Side-chain replacements in a minibinder against a Hyphomonas response regulator

The target was a response regulator from Hyphomonas sp., or possibly one domain of it.

Target sequence: MVVDDVEMNRDLIEVGLSASGHNVASFASAPEAIQALIEGAVFDVILMDIQMPDMDGQTATRRIREMTGVASRIPIVALTANGLDSHAAEYEAAGMDAHLPKPIDMKALNGLIARLMRQNTEKESRCAA

Starting binder sequence: SEFERTRERVAELIDEGTPESQEQALEAMEQLQRLIRESRGSRRELRRMRRQFRLLLMYYLIRFLAPGLYDSPRELERAVRRMRRRVERAFAQ

Modelled complex:
Amino acid sequence: MVVDDVEMNRDLIEVGLSASGHNVASFASAPEAIQALIEGAVFDVILMDIQMPDMDGQTATRRIREMTGVASRIPIVALTANGLDSHAAEYEAAGMDAHLPKPIDMKALNGLIARLMRQNTEKESRCAA
Amino acid sequence: SEFERTRERVAELIDEGTPESQEQALEAMEQLQRLIRESRGSRRELRRMRRQFRLLLMYYLIRFLAPGLYDSPRELERAVRRMRRRVERAFAQ
Repeated sequence: MVVDDVEMNRDLIEVGLSASGHNVASFASAPEAIQALIEGAVFDVILMDIQMPDMDGQTATRRIREMTGVASRIPIVALTANGLDSHAAEYEAAGMDAHLPKPIDMKALNGLIARLMRQNTEKESRCAA
Repeated sequence: SEFERTRERVAELIDEGTPESQEQALEAMEQLQRLIRESRGSRRELRRMRRQFRLLLMYYLIRFLAPGLYDSPRELERAVRRMRRRVERAFAQ
């Protein structure tokens, strides 16, 4: 799942991840993405833009973490406008699992997705508690 | 047409490969998105426009956003040349 209000960002990420063999669904806003999760759509990873109109990525993440079931545990990557890690604690406090600066480096993104999917599988295998 | 002029400008800007041309290429690609969205052409024409746009997205990615996916500068250069030829062929159709 990709959530970003800028159409070009969605298209670039979608093409890049599809070329790497990922299935991509993209959403223009956090409310649309949250609605899809409520309706039972399943994703392995969420890429969440931070600065969006109406609902920012941190607020959206908190909403998702409050959901019941597997949706509340999906790895969430913050897409940041700056290359600085000065806000990493804020992203972690919102429930985000990682962050990646824009413009997106596709090697870094693919490596991060692979790592997060391994970590999530280990958590689910150990216990539902 | 405006789409055709813009797609050629995008290809030239990506060919340049500078940080400045990268920014200009992104802006021009956003214009292509608008032109596709606002197009009143046939389904066939829209498919052609989307295909050409998708090729430009891939070229932009390879040149600016995905160089680290290649094991060597030589492999990257080959990928860039291959992609440029695909863009040229698609524009000739």

All structures and outcomes described here were predicted by computation, and none was measured in an experiment.

Round 1 introduced E30A and F53H into the binder, and predicted affinity was far lower. Glu30, on the second helix, and Phe53, on the third, had both rested against target Met8. The variant could not be placed reliably, and neither replacement could be blamed individually. The starting design remained the parent sequence.

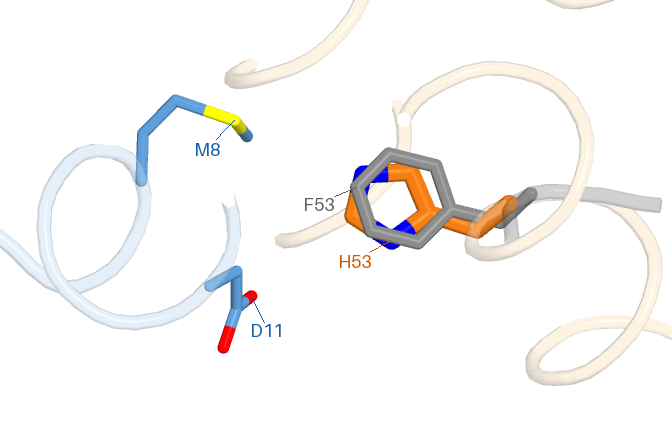
F53H near target Met8 and Asp11, with the old side chain in gray, the new one in orange and target residues in blue. Here and below, any dashes link polar atoms that lie close in one sampled model; some don't hold up in repeat predictions, and the text doesn't count them.

In round 2, E30I was strongly disfavored by the calculation. Isoleucine might seem a natural partner for target Met8, but no dependable binding mode emerged. Perhaps its branched side chain could not reproduce the fit of the flexible glutamate.

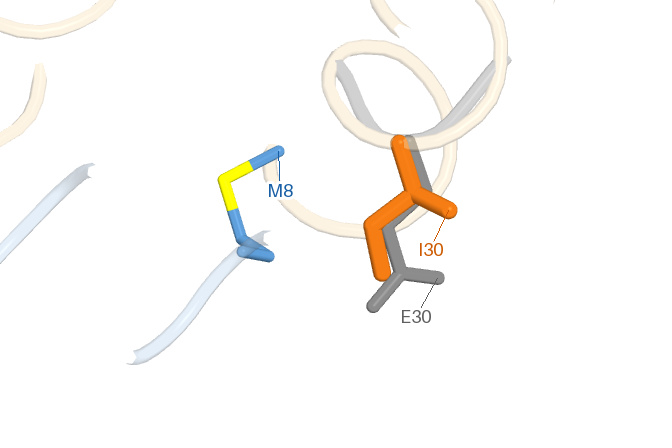
E30I beside target Met8, with the variant superimposed on the parent's pose.

L65V, in round 3, underperformed badly in silico. Binder Leu65, in the loop after the third helix, had touched target Leu12 and made a main-chain hydrogen bond with target Met106. Valine is shorter and branches nearer the backbone, which may have disturbed both interactions, although its placement was uncertain.

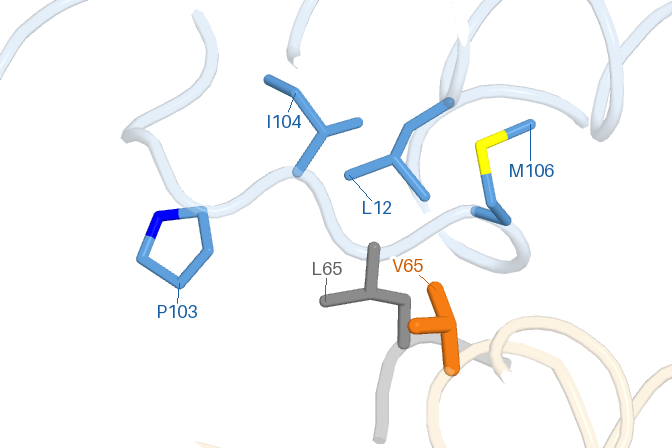
L65V among target Leu12, Pro103, Ile104 and Met106.

Round 4 tried L65D at the same site, and the modelled interaction got weaker. There was again no trustworthy pose, but a carboxylate would plausibly be a poor substitute for leucine beside the target's nonpolar Leu12.

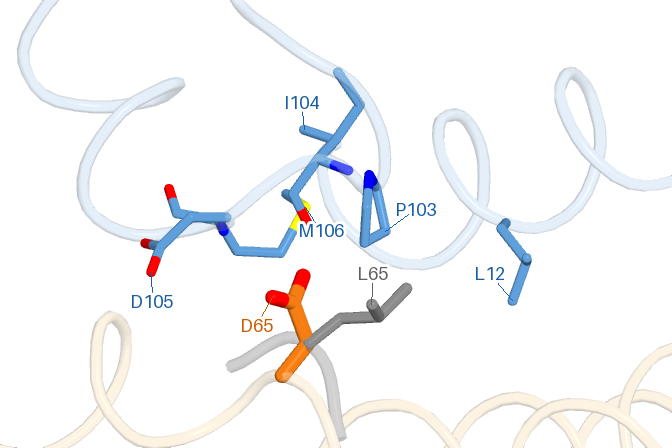
L65D overlaid on the parent's pose, near target Leu12 and Pro103 through Met106.

With R54Y in round 5, predicted affinity was lower. Binder Arg54 had leaned from the third helix onto target Val15, probably using its flexible aliphatic stem. A rigid ring may have fitted less well, but the complex was too uncertain to tell.

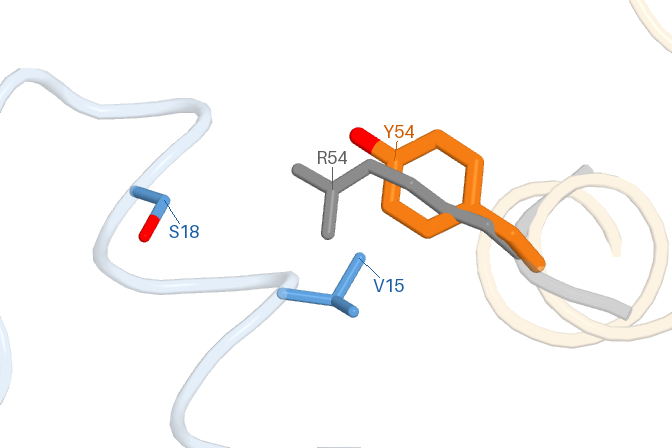
R54Y near target Val15 and Ser18.

Round 6 brought L69E, which outperformed the parent sequence in silico. In the binder's loop, Leu69 had lain against target Met106 and Lys107. Glutamate kept those contacts and added a hydrogen bond to the Lys107 backbone, a likely source of the gain, and its charge also suited a neighboring lysine. L69E was carried forward.

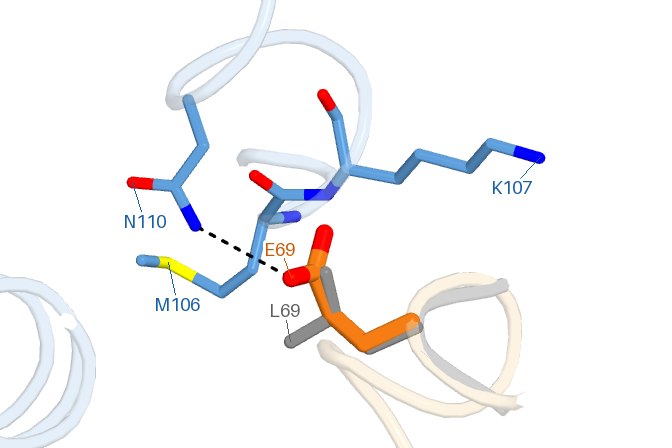
L69E with target Met106, Lys107 and Asn110.

The calculation disfavored A66N in round 7. This loop residue touched target Met106 both before and after, but its neighbors changed. Binder Glu69 lost its new hydrogen bond, Leu65 left target Leu12, and Leu61 traded target Gly16 for Leu12. Asparagine apparently unsettled the loop without finding a polar partner.

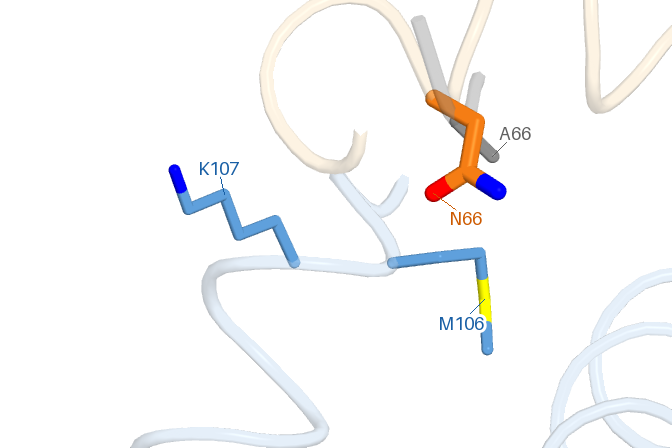
A66N next to target Met106 and Lys107.

In round 8, F53W made the modelled interaction much weaker. The binder's phenylalanine had sat against target Met8, a generally favorable pairing of ring and sulfur. Tryptophan gave no well-defined complex, possibly because the larger ring did not fit.

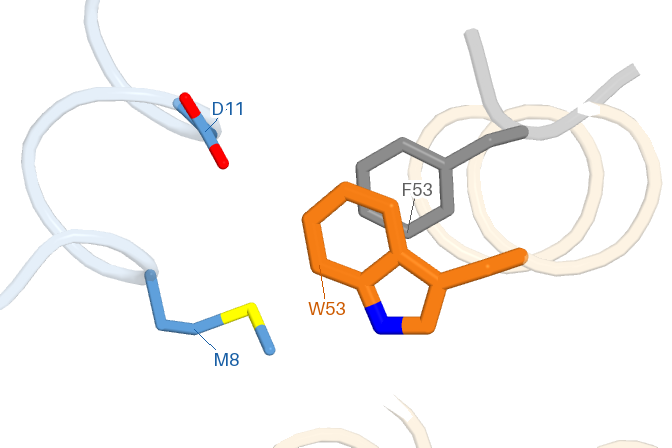
F53W close to target Met8 and Asp11.

Round 9 made P67L, and predicted affinity was higher. Pro67 in the binder's loop had made no lasting contact, whereas leucine reached target Gly16, Ala19 and Met106. Small glycine and alanine residues leave room on a helix surface, which leucine plausibly filled. Meanwhile binder Leu61 shifted from target Gly16 to Leu12, Leu65 moved from target Leu12 to Pro103, and Ala66 drew back from target Met106. P67L joined L69E in the parent sequence.

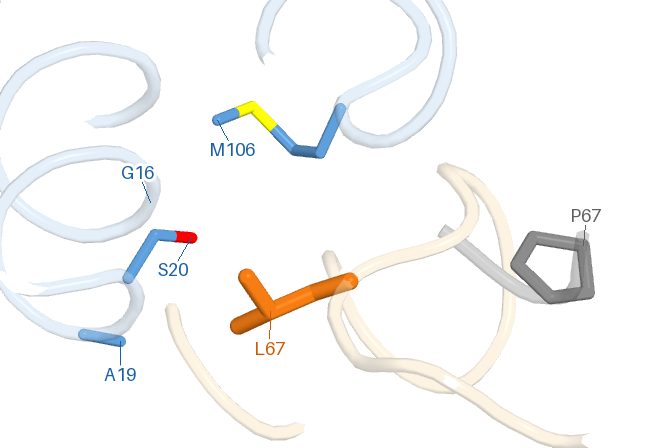
P67L with target Gly16, Ala19, Ser20 and Met106, the old binder superimposed on the new pose.

Round 10 combined Q22R with L65G and underperformed by a wide margin in silico. Gln22, on the binder's second helix, had no regular partner, and arginine only grazed target Pro103. Gly65 gave up leucine's contact with Pro103 and its main-chain bond to target Met106. That bond passed to binder Ala66, while Leu61 lost touch with Met106.

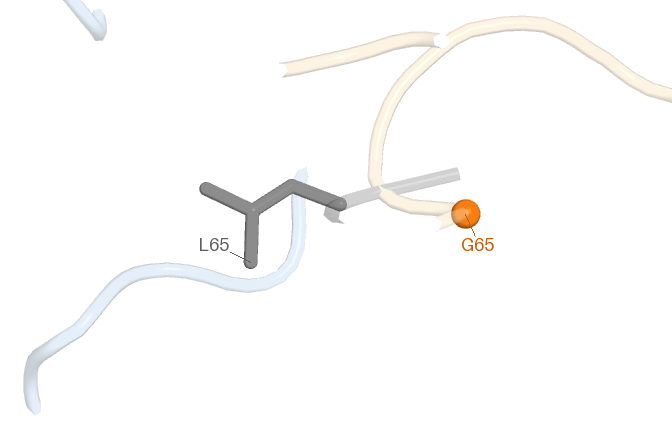
L65G with the old binder superimposed on the new pose and no target residue near enough to draw.

L65G alone, in round 11, was also strongly disfavored by the calculation, so Q22R was not needed for a large loss. Position 65 again disengaged and the backbone bond again moved to Ala66, while binder Leu61 this time left target Val15. The relocated bond evidently could not compensate for a missing side chain and a presumably floppier loop.

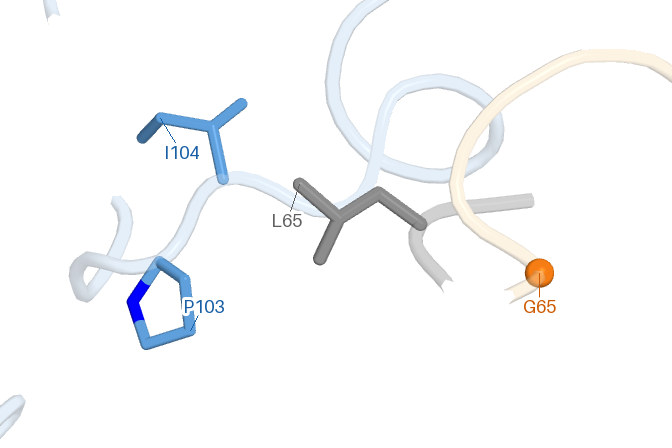
L65G near target Pro103 and Ile104.

Round 12 paired F53L with L65M, and predicted affinity was essentially unchanged. Binder Leu53 no longer reached target Met8, but binder Leu57 picked it up while releasing target Asp11. Met65 preserved the main-chain bond to target Met106 and contacted Leu12 and Ile104 in place of Pro103. Both replacements may have been tolerated, or one may have offset the other. Neither was kept.

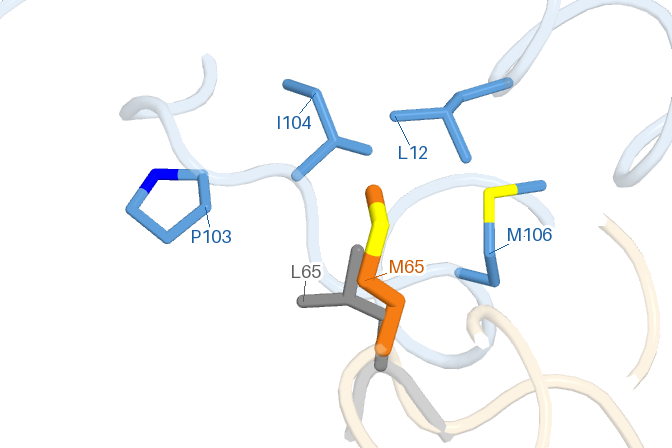
L65M among target Leu12, Pro103, Ile104 and Met106.

E30R and L61W came together in round 13, and the modelled interaction got far weaker. Binder Glu30 had contacted target Met8, and Leu61, on the third helix, had nestled among target Leu12, Val15 and Met106. Either the charge reversal or crowding by tryptophan could have been responsible, and there was no credible pose to consult.

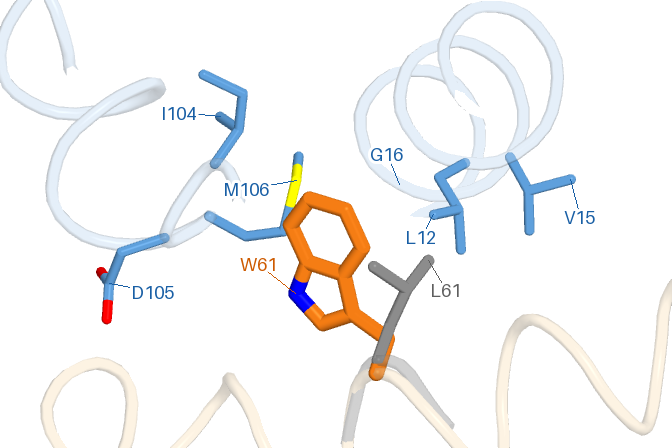
L61W overlaid on the parent's pose, with target residues including Leu12, Val15 and Met106.

In round 14, A66L lowered predicted affinity sharply. Binder Ala66 had only brushed target Asp105, Met106 and Lys107, while leucine pressed against Asp105. Covering a carboxylate with a group unable to hydrogen bond may have been costly.

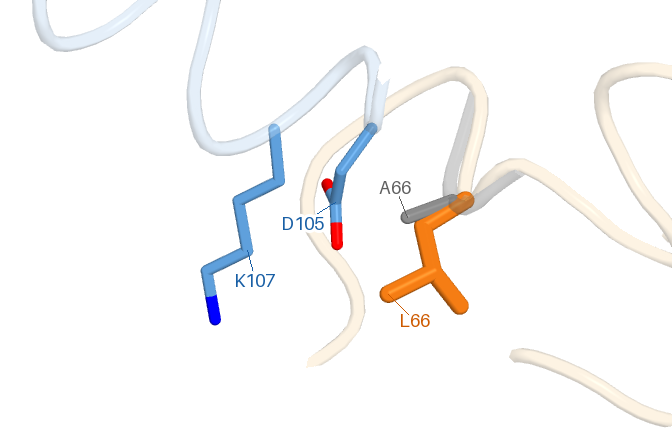
A66L beside target Asp105 and Lys107.

Round 15 introduced L26V and A66N, a pair favored by the calculation. On the binder's second helix, Val26 retained little of leucine's contact with target Met8. Asn66 lay against target Asp105 and hydrogen bonded to it, which it had not done when disfavored in round 7. The loop may have been repositioned by P67L in the meantime, but the gain could not be assigned to asparagine alone. Both replacements entered the parent sequence.

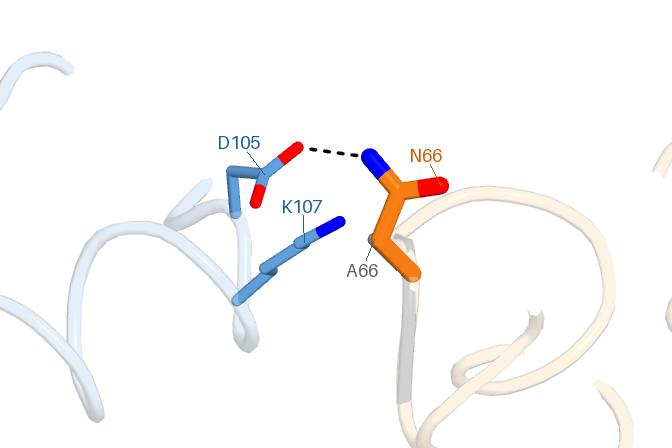
A66N beside target Asp105 and Lys107.

Y60Q, in round 16, greatly underperformed in silico. Tyr60 on the binder's third helix had covered target Leu12, and glutamine left the complex without a settled pose. The smaller polar side chain probably could not replace the ring's broad nonpolar face.

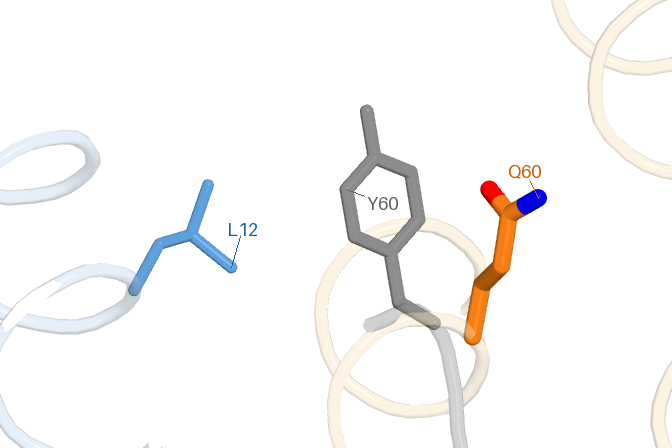
Y60Q next to target Leu12.

The best design overall came from round 15 and carried L26V, A66N, P67L and L69E. Its predicted affinity was far higher than that of the starting design, and its interface was modelled with confidence.

Final binder sequence: SEFERTRERVAELIDEGTPESQEQAVEAMEQLQRLIRESRGSRRELRRMRRQFRLLLMYYLIRFLNLGEYDSPRELERAVRRMRRRVERAFAQ

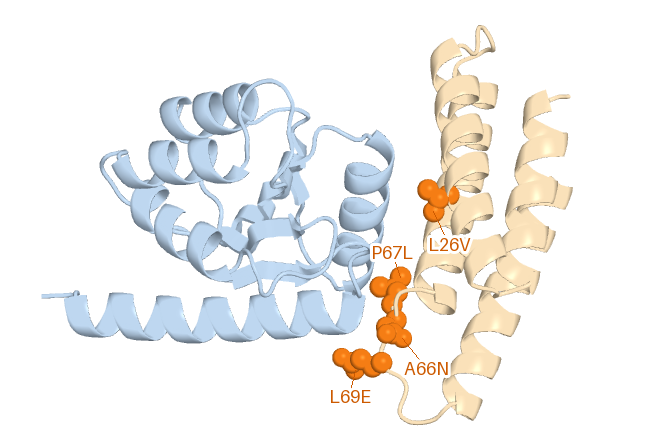
The whole final complex, with the target in pale blue, the binder in pale orange and side chains differing from the start as orange spheres.

Taken together, the predictions favored a binder that covered the target's nonpolar helical strip of Met8, Leu12 and Val15 with closely fitting side chains. Binder Met29, Glu30, Gln33 and Phe53 surrounded Met8, while Arg54, Leu57, Tyr60 and Leu61 covered the Leu12 and Val15 end. Alongside, binder Gln33 hydrogen bonded to target Asp11 and binder Arg37 formed a salt bridge with target Glu7, although neither position was varied.

In the binder's loop, the calculation favored a long nonpolar residue at 65 with its backbone bonded to target Met106, and leucine at 67 over target Gly16 and Ala19. Asparagine at 66, facing target Asp105, was favored only in the company of Leu67 and Val26. Glutamate at 69 helped when introduced, though it was not among the steady contacts of the final interface. The predictions argued against valine, aspartate or glycine at 65, leucine at 66, isoleucine at 30, a larger ring at 53, tyrosine at 54, and trading the ring at 60 for glutamine.